The chemical problem at this site on the ATP synthase epsilon chain from Candidatus Uhrbacteria is to cover exposed, largely nonpolar strands while accommodating the polar and charged groups around them. The binder is a helical miniprotein of 94 residues. All structures and binding effects described here are computed estimates, untested by experiment.

Target sequence: MPKTLQLSVVTPERVVQTQEDVEQVTVTTEMGEVSILPGHMDLVAQLKPGRALIRRKGGEEILALSTGLMSVVEGTLVTILADTADRAEELDQEAIDRAKADATRVMQEKRLVDDEAFARAAAALERELAKERVLKNRPYKDPIKRR

Starting binder sequence: GDDDDDDDEEIVVEAILPAIRALPPGEVTSSTLRLLARAVSFLKDLEAKVLIARLIRRVSPDSDRFRSLMRVYRLSADFSDEEWAAVEDRVERQ

Predicted starting complex, target first:
């Protein structure tokens, strides 16, 4: 049985990162939160915008993912395809605010006019809200209760 | 360079194809489909584009869903009229 995972995170345009010696990948799917450990059965799952938690011996890394797709093959190979994948420490609240405002504006303009344009803007808004949640809750803890 | 771009494209294709083939017949969201469409739009390979159309047929429970997803697919990838006609013909005749 494999002892670690190999993780590839890709966008349509390029490979964003490839990591070996990954102990666990946790993502939010359309069916709920899923954790992948070495030896996991083969799986393809649609991802909701949200965080991906990547655990290695040296620590944990958090990515903010858009809508995406994850596949697990042979108990070791995990591939995440997403429109965008941002490292939590690289997120920019000002850019998020602008993207939220723009998506909201398009939704208002296209409501009852162009269903596809409305749906695309709504998906963009959900993506930005997911980034905002990741930015405001790094690492995953309850900051309000901590003081 | 040329080698870096070719390597990335090949890795993306290898990530996409198994996922396309293994997606369960459950509901494929429009967002997932737009993502797949964007991914194959960077490829010059018509066969990969046809595979997405066949995925749409396989995962669609009825004609309304199939037409809806095919519309999203067409809009999300930059098809010429010729490419689209070829994709449509191959998915509908097979």
């Amino acid at each position: 049985m494999p002892k670690t995972l190999q993780l590839s995170v890709v966008t349509p345009e390029r490979v964003v990162q490839t990591q070996e010696d990954v102990e666990q990948v946790t993502v939010t799917t359309e069916m709920g939160e899923v954790s992948i450990l070495p030896g996991h059965m083969d799986l393809v799952a649609q991802l909701k915008p949200g965080r991906a938690l990547i655990r290695r011996k040296g620590g944990e890394e958090i990515l903010a993912l858009s809508t995406g797709l994850m596949s697990v093959v042979e108990g070791t190979l995990v591939t995440i395809l997403a429109d965008t994948a941002d490292r939590a420490e690289e997120l920019d609240q000002e850019a998020i605010d602008r993207a939220k405002a723009d998506a909201t504006r398009v939704m208002q303009e296209k409501r009852l006019v162009d269903d596809e344009a409305f749906a695309r803007a709504a998906a963009a808004l959900e993506r930005e809200l997911a980034k905002e949640r990741v930015l405001k809750n790094r690492p995953y803890k309850d900051p309000i209760k901590r003081r | 360079g040329d080698d870096d771009d070719d390597d990335d494209e090949e890795i993306v294709v290898e990530a996409i194809l198994p996922a396309i083939r293994a997606l369960p017949p459950g509901e494929v969201t429009s967002s997932t489909l737009r993502l797949l469409a964007r991914a194959v739009s960077f490829l010059k390979d018509l066969e990969a584009k046809v595979l997405i159309a066949r995925l749409i047929r396989r995962v669609s429970p009825d004609s309304d869903r199939f037409r809806s997803l095919m519309r999203v697919y067409r809009l999300s990838a930059d098809f010429s009229d010729e490419e689209w006609a070829a994709v449509e013909d191959r998915v509908e005749r097979q």

## Candidate 1

Binder Asp8, in the first helix, lies against target Arg14. With Asp8 to Glu, predicted affinity stays about where it was, and the starting design is kept. Glu8 only grazes target residues 13 to 15, so extra reach with the same charge seems to offer little.

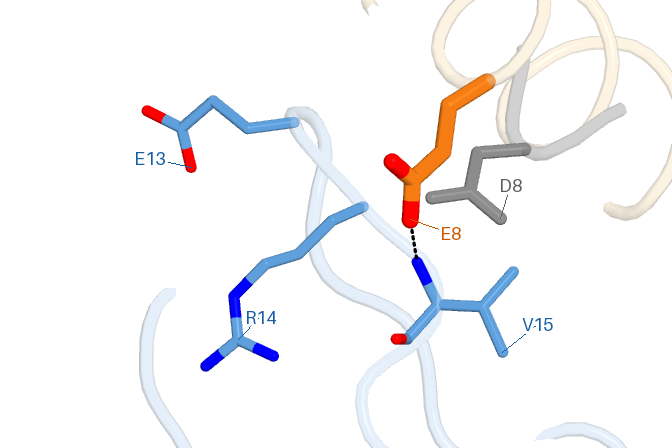
Asp8 to Glu near target Glu13, Arg14 and Val15, with the old side chain gray, the new one orange and target residues blue. Only one of the repeated predictions is pictured each time, with dashes for its possible hydrogen bonds; the text goes by what most predictions agree on, which may be fewer bonds.

## Candidate 2

Val12 to Arg replaces a first-helix residue touching target Pro12 and Arg14. Predicted binding goes up, making this the best design so far. Arg12 contacts target Val10, Glu13 and Arg14 and hydrogen-bonds to the Pro12 backbone. Its length and polar tip probably allow both packing and a bond that valine's side chain cannot make.

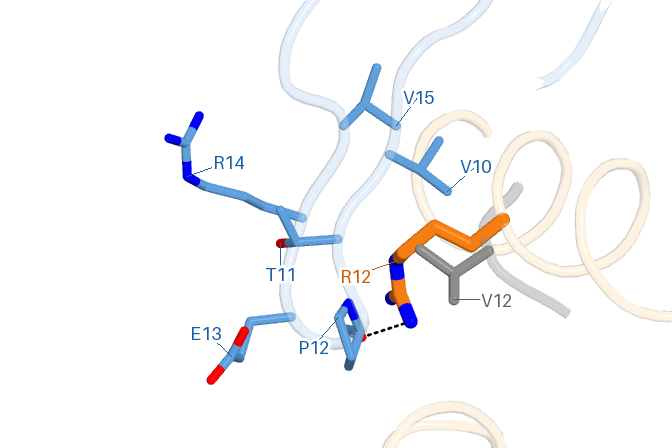
Val12 to Arg beside target Val10 through Val15.

## Candidate 3

Ile11 to Glu, Arg12 to Glu and Ala22 to Asp alter first-helix residues that touch target Val15, the Pro12 region and Val44, respectively. The modelled variant appears a much weaker binder and is dropped. The binder shifts, Glu11 has no lasting contact and Asp22 only skims Val44. Glu12 meets target Val10 and Val15 but lacks the backbone hydrogen bond, one plausible cost among the three changes.

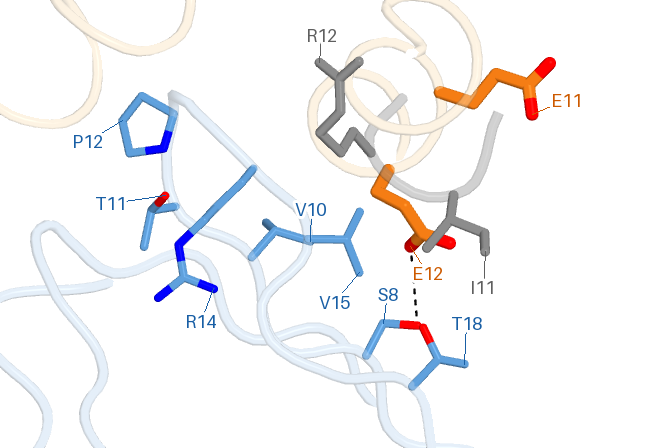
Arg12 to Glu and Ile11 to Glu near target Val10, Pro12, Arg14 and Val15.

## Candidate 4

This candidate combines Arg12 to His, Pro18 to Ala and Arg38 to Phe. Arg12 bonds to the target backbone, and Pro18 grazes target Val44, Ser71 and Val73. Arg38, in the second helix, forms salt bridges with target Glu13 and Asp83. The predicted consequence for complex formation is a large loss, and the candidate is rejected. No reliable binding arrangement emerges. Removing both arginines may sacrifice key polar anchors.

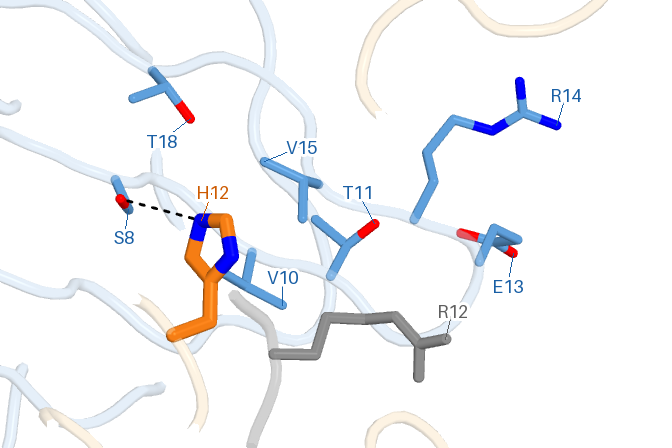
Arg12 to His near target Val10, Glu13 and Arg14.

## Candidate 5

Leu35 to Ile, Leu36 to Tyr and Arg38 to Phe all fall in the second helix. Leu35 covers target Pro12, Gly68 and residues 81 to 83, Leu36 meets target Leu69, and Arg38 supplies its salt bridges. Against the best design so far, predicted binding is far worse, and nothing is retained. The complex cannot be modelled with confidence. Altered packing, lost charge pairing or both could be responsible.

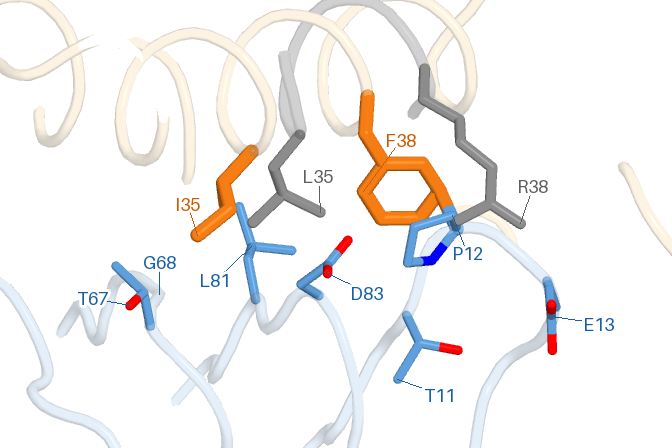
Leu35 to Ile and Arg38 to Phe near target Pro12, Glu13, Leu81 and Asp83.

## Candidate 6

The substitutions are Ile11 to Glu, Glu27 to Gln and Ala39 to Gln. Ile11 touches target Val15, the loop residue Glu27 makes a backbone hydrogen bond with target Gln46, and second-helix Ala39 meets target Pro12 and Leu81. With these changes, predicted affinity rises, and all three are carried forward.

The binder shifts, with Glu11 still against Val15. Gln27 bonds to the target's Val44 backbone, while Gln39 adds contact with Thr11 and bonds to the Ala82 backbone. Amides suit exposed backbone groups, which may explain the gain, although no substitution is isolated.

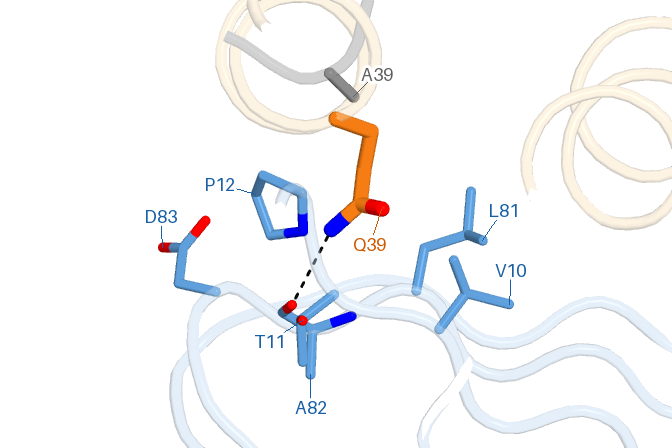
Ala39 to Gln beside target Thr11, Pro12, Leu81 and Ala82.

## Candidate 7

Gln27 to Asp changes the residue bonded to target Val44. It accompanies Thr32 to Phe, at a second-helix position grazing target Gln46 and Leu69, and Phe42 to Tyr, in a loop against target Pro12 and Glu13. Predicted binding drops sharply, so the set is discarded. Phe32 meets Leu69 and Tyr42 keeps the old contacts, but Asp27 disengages and binder Ser31 loses its bond to Gln46. Losing these hydrogen bonds may outweigh the added packing.

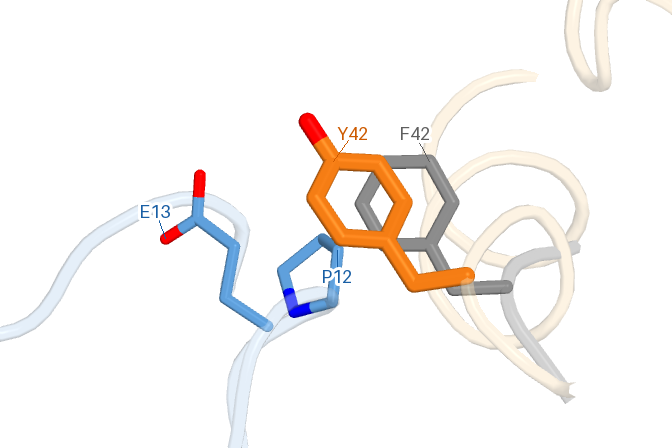
Phe42 to Tyr beside target Pro12 and Glu13.

## Candidate 8

Ala15 to Ser, Leu23 to Ile and Leu36 to Val come together. First-helix Ala15 skims target Ser8, Val10 and Thr79, the loop residue Leu23 meets target Val44, and Leu36 meets target Leu69. The modelled variant appears a weaker binder and is not kept. Ser15 remains marginal, Ile23 moves to Leu69 and Val36 loses steady contact, suggesting poorer coverage of the nonpolar surface.

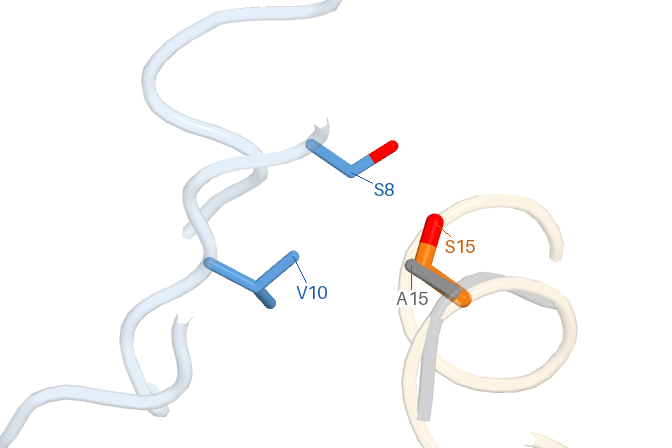
Ala15 to Ser near target Ser8 and Val10.

## Candidate 9

Ala19 to Val changes a first-helix contact with target Thr79 and Leu81, and Phe42 to Arg changes the contact with target Pro12 and Glu13. The predicted result for complex formation is a gain, giving a new best design so far. Val19 also reaches target Ser71, Arg42 retains only Pro12, and binder Ile16 moves from target Val10 to Leu81. Fuller packing against the strands is a plausible cause, but either substitution could contribute.

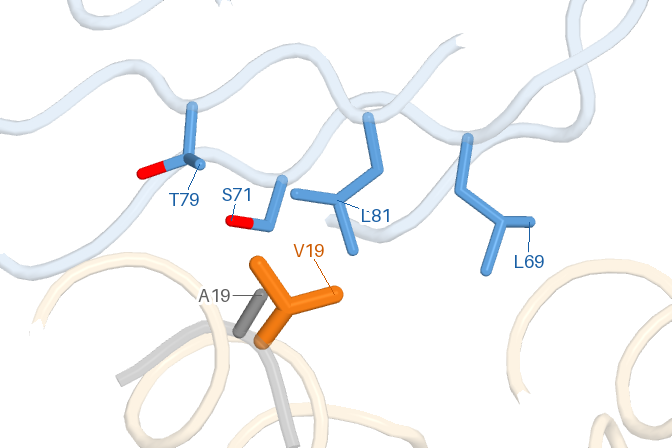
Ala19 to Val among target Leu69, Ser71, Thr79 and Leu81.

## Candidate 10

Glu11 to Phe, Arg12 to Ala and Leu23 to Lys replace residues touching target Val15, the Pro12 region and Val44, respectively. Binding is predicted to be far worse than for the best design so far, which stands. The model finds no dependable placement. Alanine cannot supply the arginine's hydrogen bond, and lysine brings charge to a nonpolar contact, so either may matter.

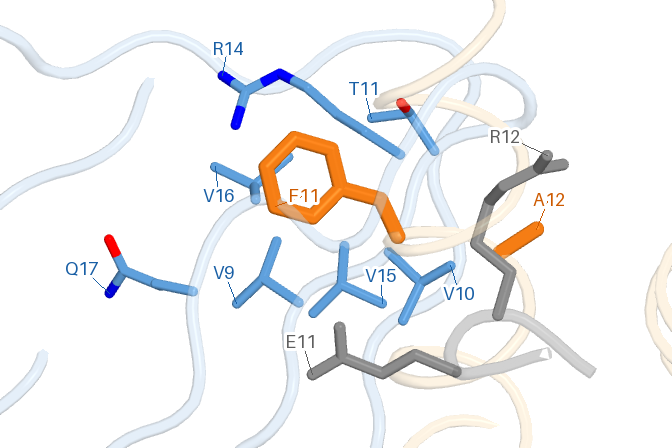
Arg12 to Ala and Glu11 to Phe, superimposed on the earlier design's pose, near target Val10, Arg14 and Val15.

## Candidate 11

Asp8 to Glu and Leu43 to Thr, at positions without steady target contact, accompany Leu36 to Phe, facing target Leu69. With these substitutions, predicted affinity falls, and none is kept. Glu8 and Thr43 stay unengaged. Phe36 adds target Leu81, but binder Leu35 loses target Gln46 and Thr67, and Arg12 loses target Glu13. The ring may disturb neighboring packing.

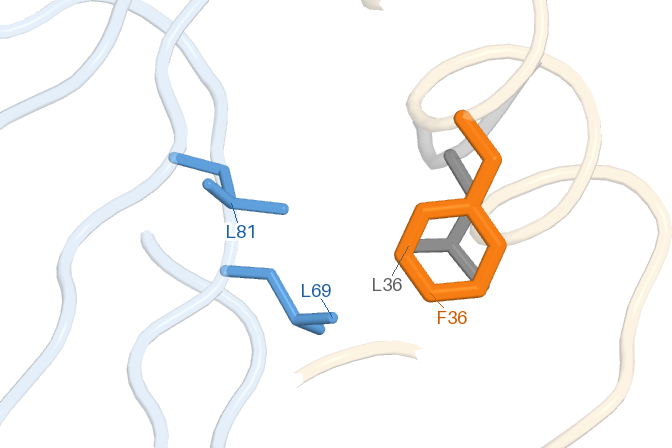
Leu36 to Phe beside target Leu69 and Leu81.

## Candidate 12

Glu10 to Ala changes a first-helix residue with no lasting target contact. Predicted binding stays essentially put, and Glu10 is retained. Alanine is equally unengaged, consistent with a position outside the interface.

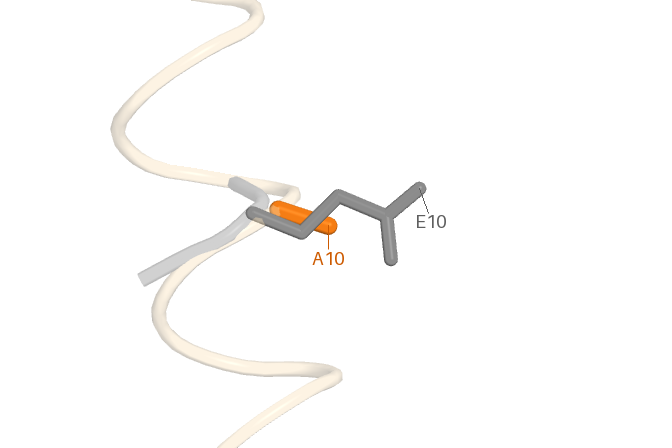
Glu10 to Ala, with no target residue close enough to draw.

## Candidate 13

Asp8 to Glu, at an unengaged position, is paired with Thr32 to Val, where threonine grazes target Gln46 and Leu69. The modelled variant appears to bind no differently and is not adopted. Glu8 stays unengaged, while Val32 packs against both target residues. Lost contacts at binder Ile16 and Leu35 may offset this.

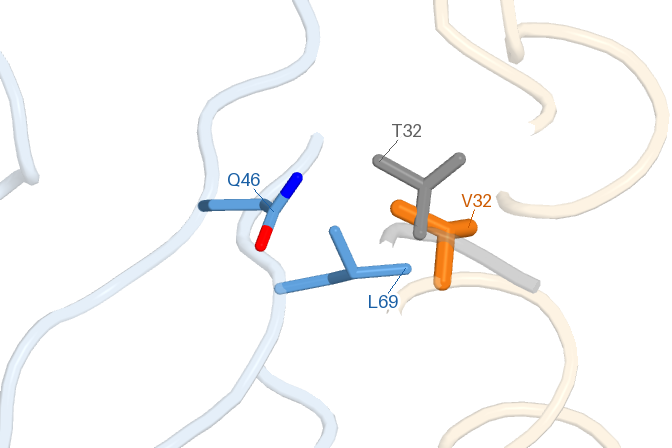
Thr32 to Val beside target Gln46 and Leu69.

## Candidate 14

The substitutions are Glu11 to Gln, Leu23 to Val and Ser31 to Gln. The original residues touch target Val15, touch target Val44 and hydrogen-bond to target Gln46, respectively. The prediction for complex formation is no real difference, so the design is unchanged. The first two contacts loosen, while Gln31 keeps the bond and adds packing, possibly compensating.

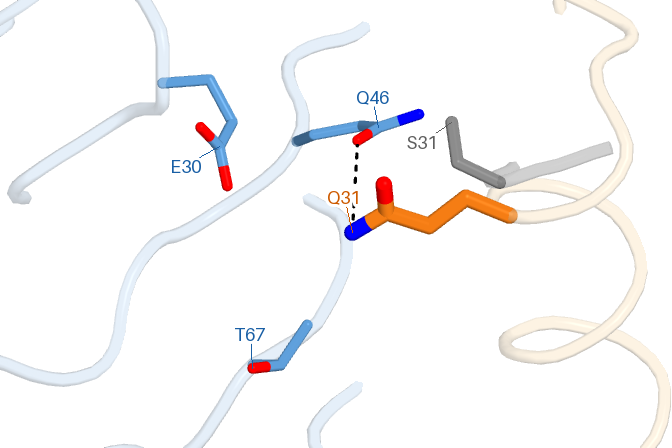
Ser31 to Gln near target Glu30, Gln46 and Thr67.

## Candidate 15

Leu36 to Tyr alone changes the residue facing target Leu69. Compared with the best design so far, predicted binding is far worse, and leucine stays. Tyr36 adds target Leu81, but binder Ile16 loses that contact and Leu35 loses target Gln46 and Thr67. As with phenylalanine, the ring probably crowds its neighbors, and its hydroxyl may suit this nonpolar patch poorly.

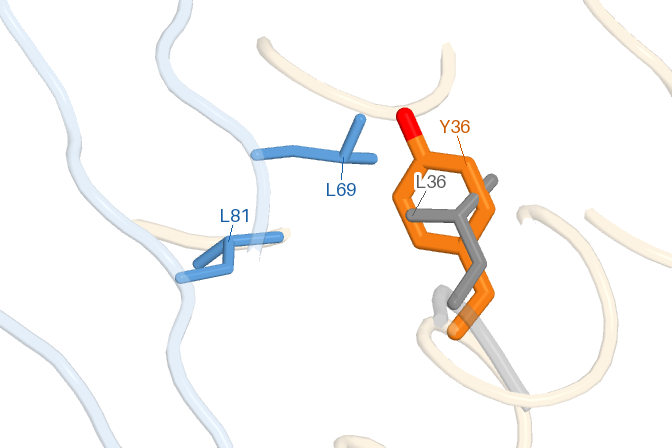
Leu36 to Tyr beside target Leu69 and Leu81.

## What the predictions favor

The best design overall is candidate 9, which has a confidently modelled interface and is predicted to bind far better than the start. It carries Ile11 to Glu, Val12 to Arg, Ala19 to Val, Glu27 to Gln, Ala39 to Gln and Phe42 to Arg.

Final binder sequence: GDDDDDDDEEERVEAILPVIRALPPGQVTSSTLRLLARQVSRLKDLEAKVLIARLIRRVSPDSDRFRSLMRVYRLSADFSDEEWAAVEDRVERQ

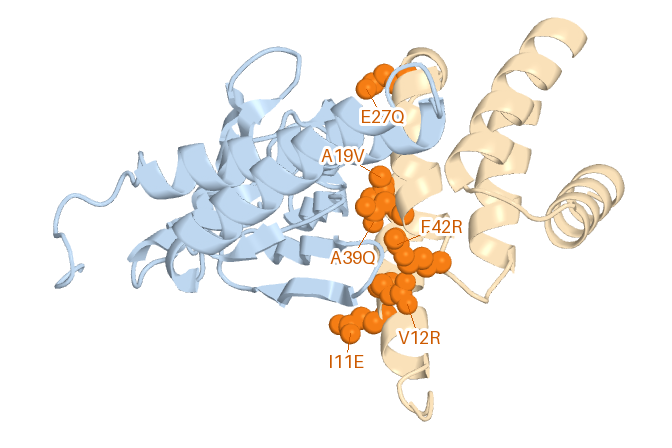
The final complex, with the target pale blue, the binder pale orange and side chains that differ from the start as orange spheres.

The predictions favor aliphatic packing at the center of the site: binder Ile16 and Val19 over target Leu81, Leu35 and Leu36 over target Leu69, and Leu23 against target Val44. Around this core they favor polar anchors. Binder Arg12, Gln27 and Gln39 bond to the target backbone at Pro12, Val44 and Ala82, respectively, Ser31 bonds to target Gln46, and Arg38 pairs with target Asp83. Binder positions 8 and 10 appear tolerant of the substitutions tried.

The clearest evidence, from single substitutions, supports arginine at binder position 12 and argues against tyrosine at 36. Combined substitutions suggest, less firmly, avoiding replacement of Arg12 or Arg38, aspartate at 27, and either phenylalanine or the shorter valine at 36.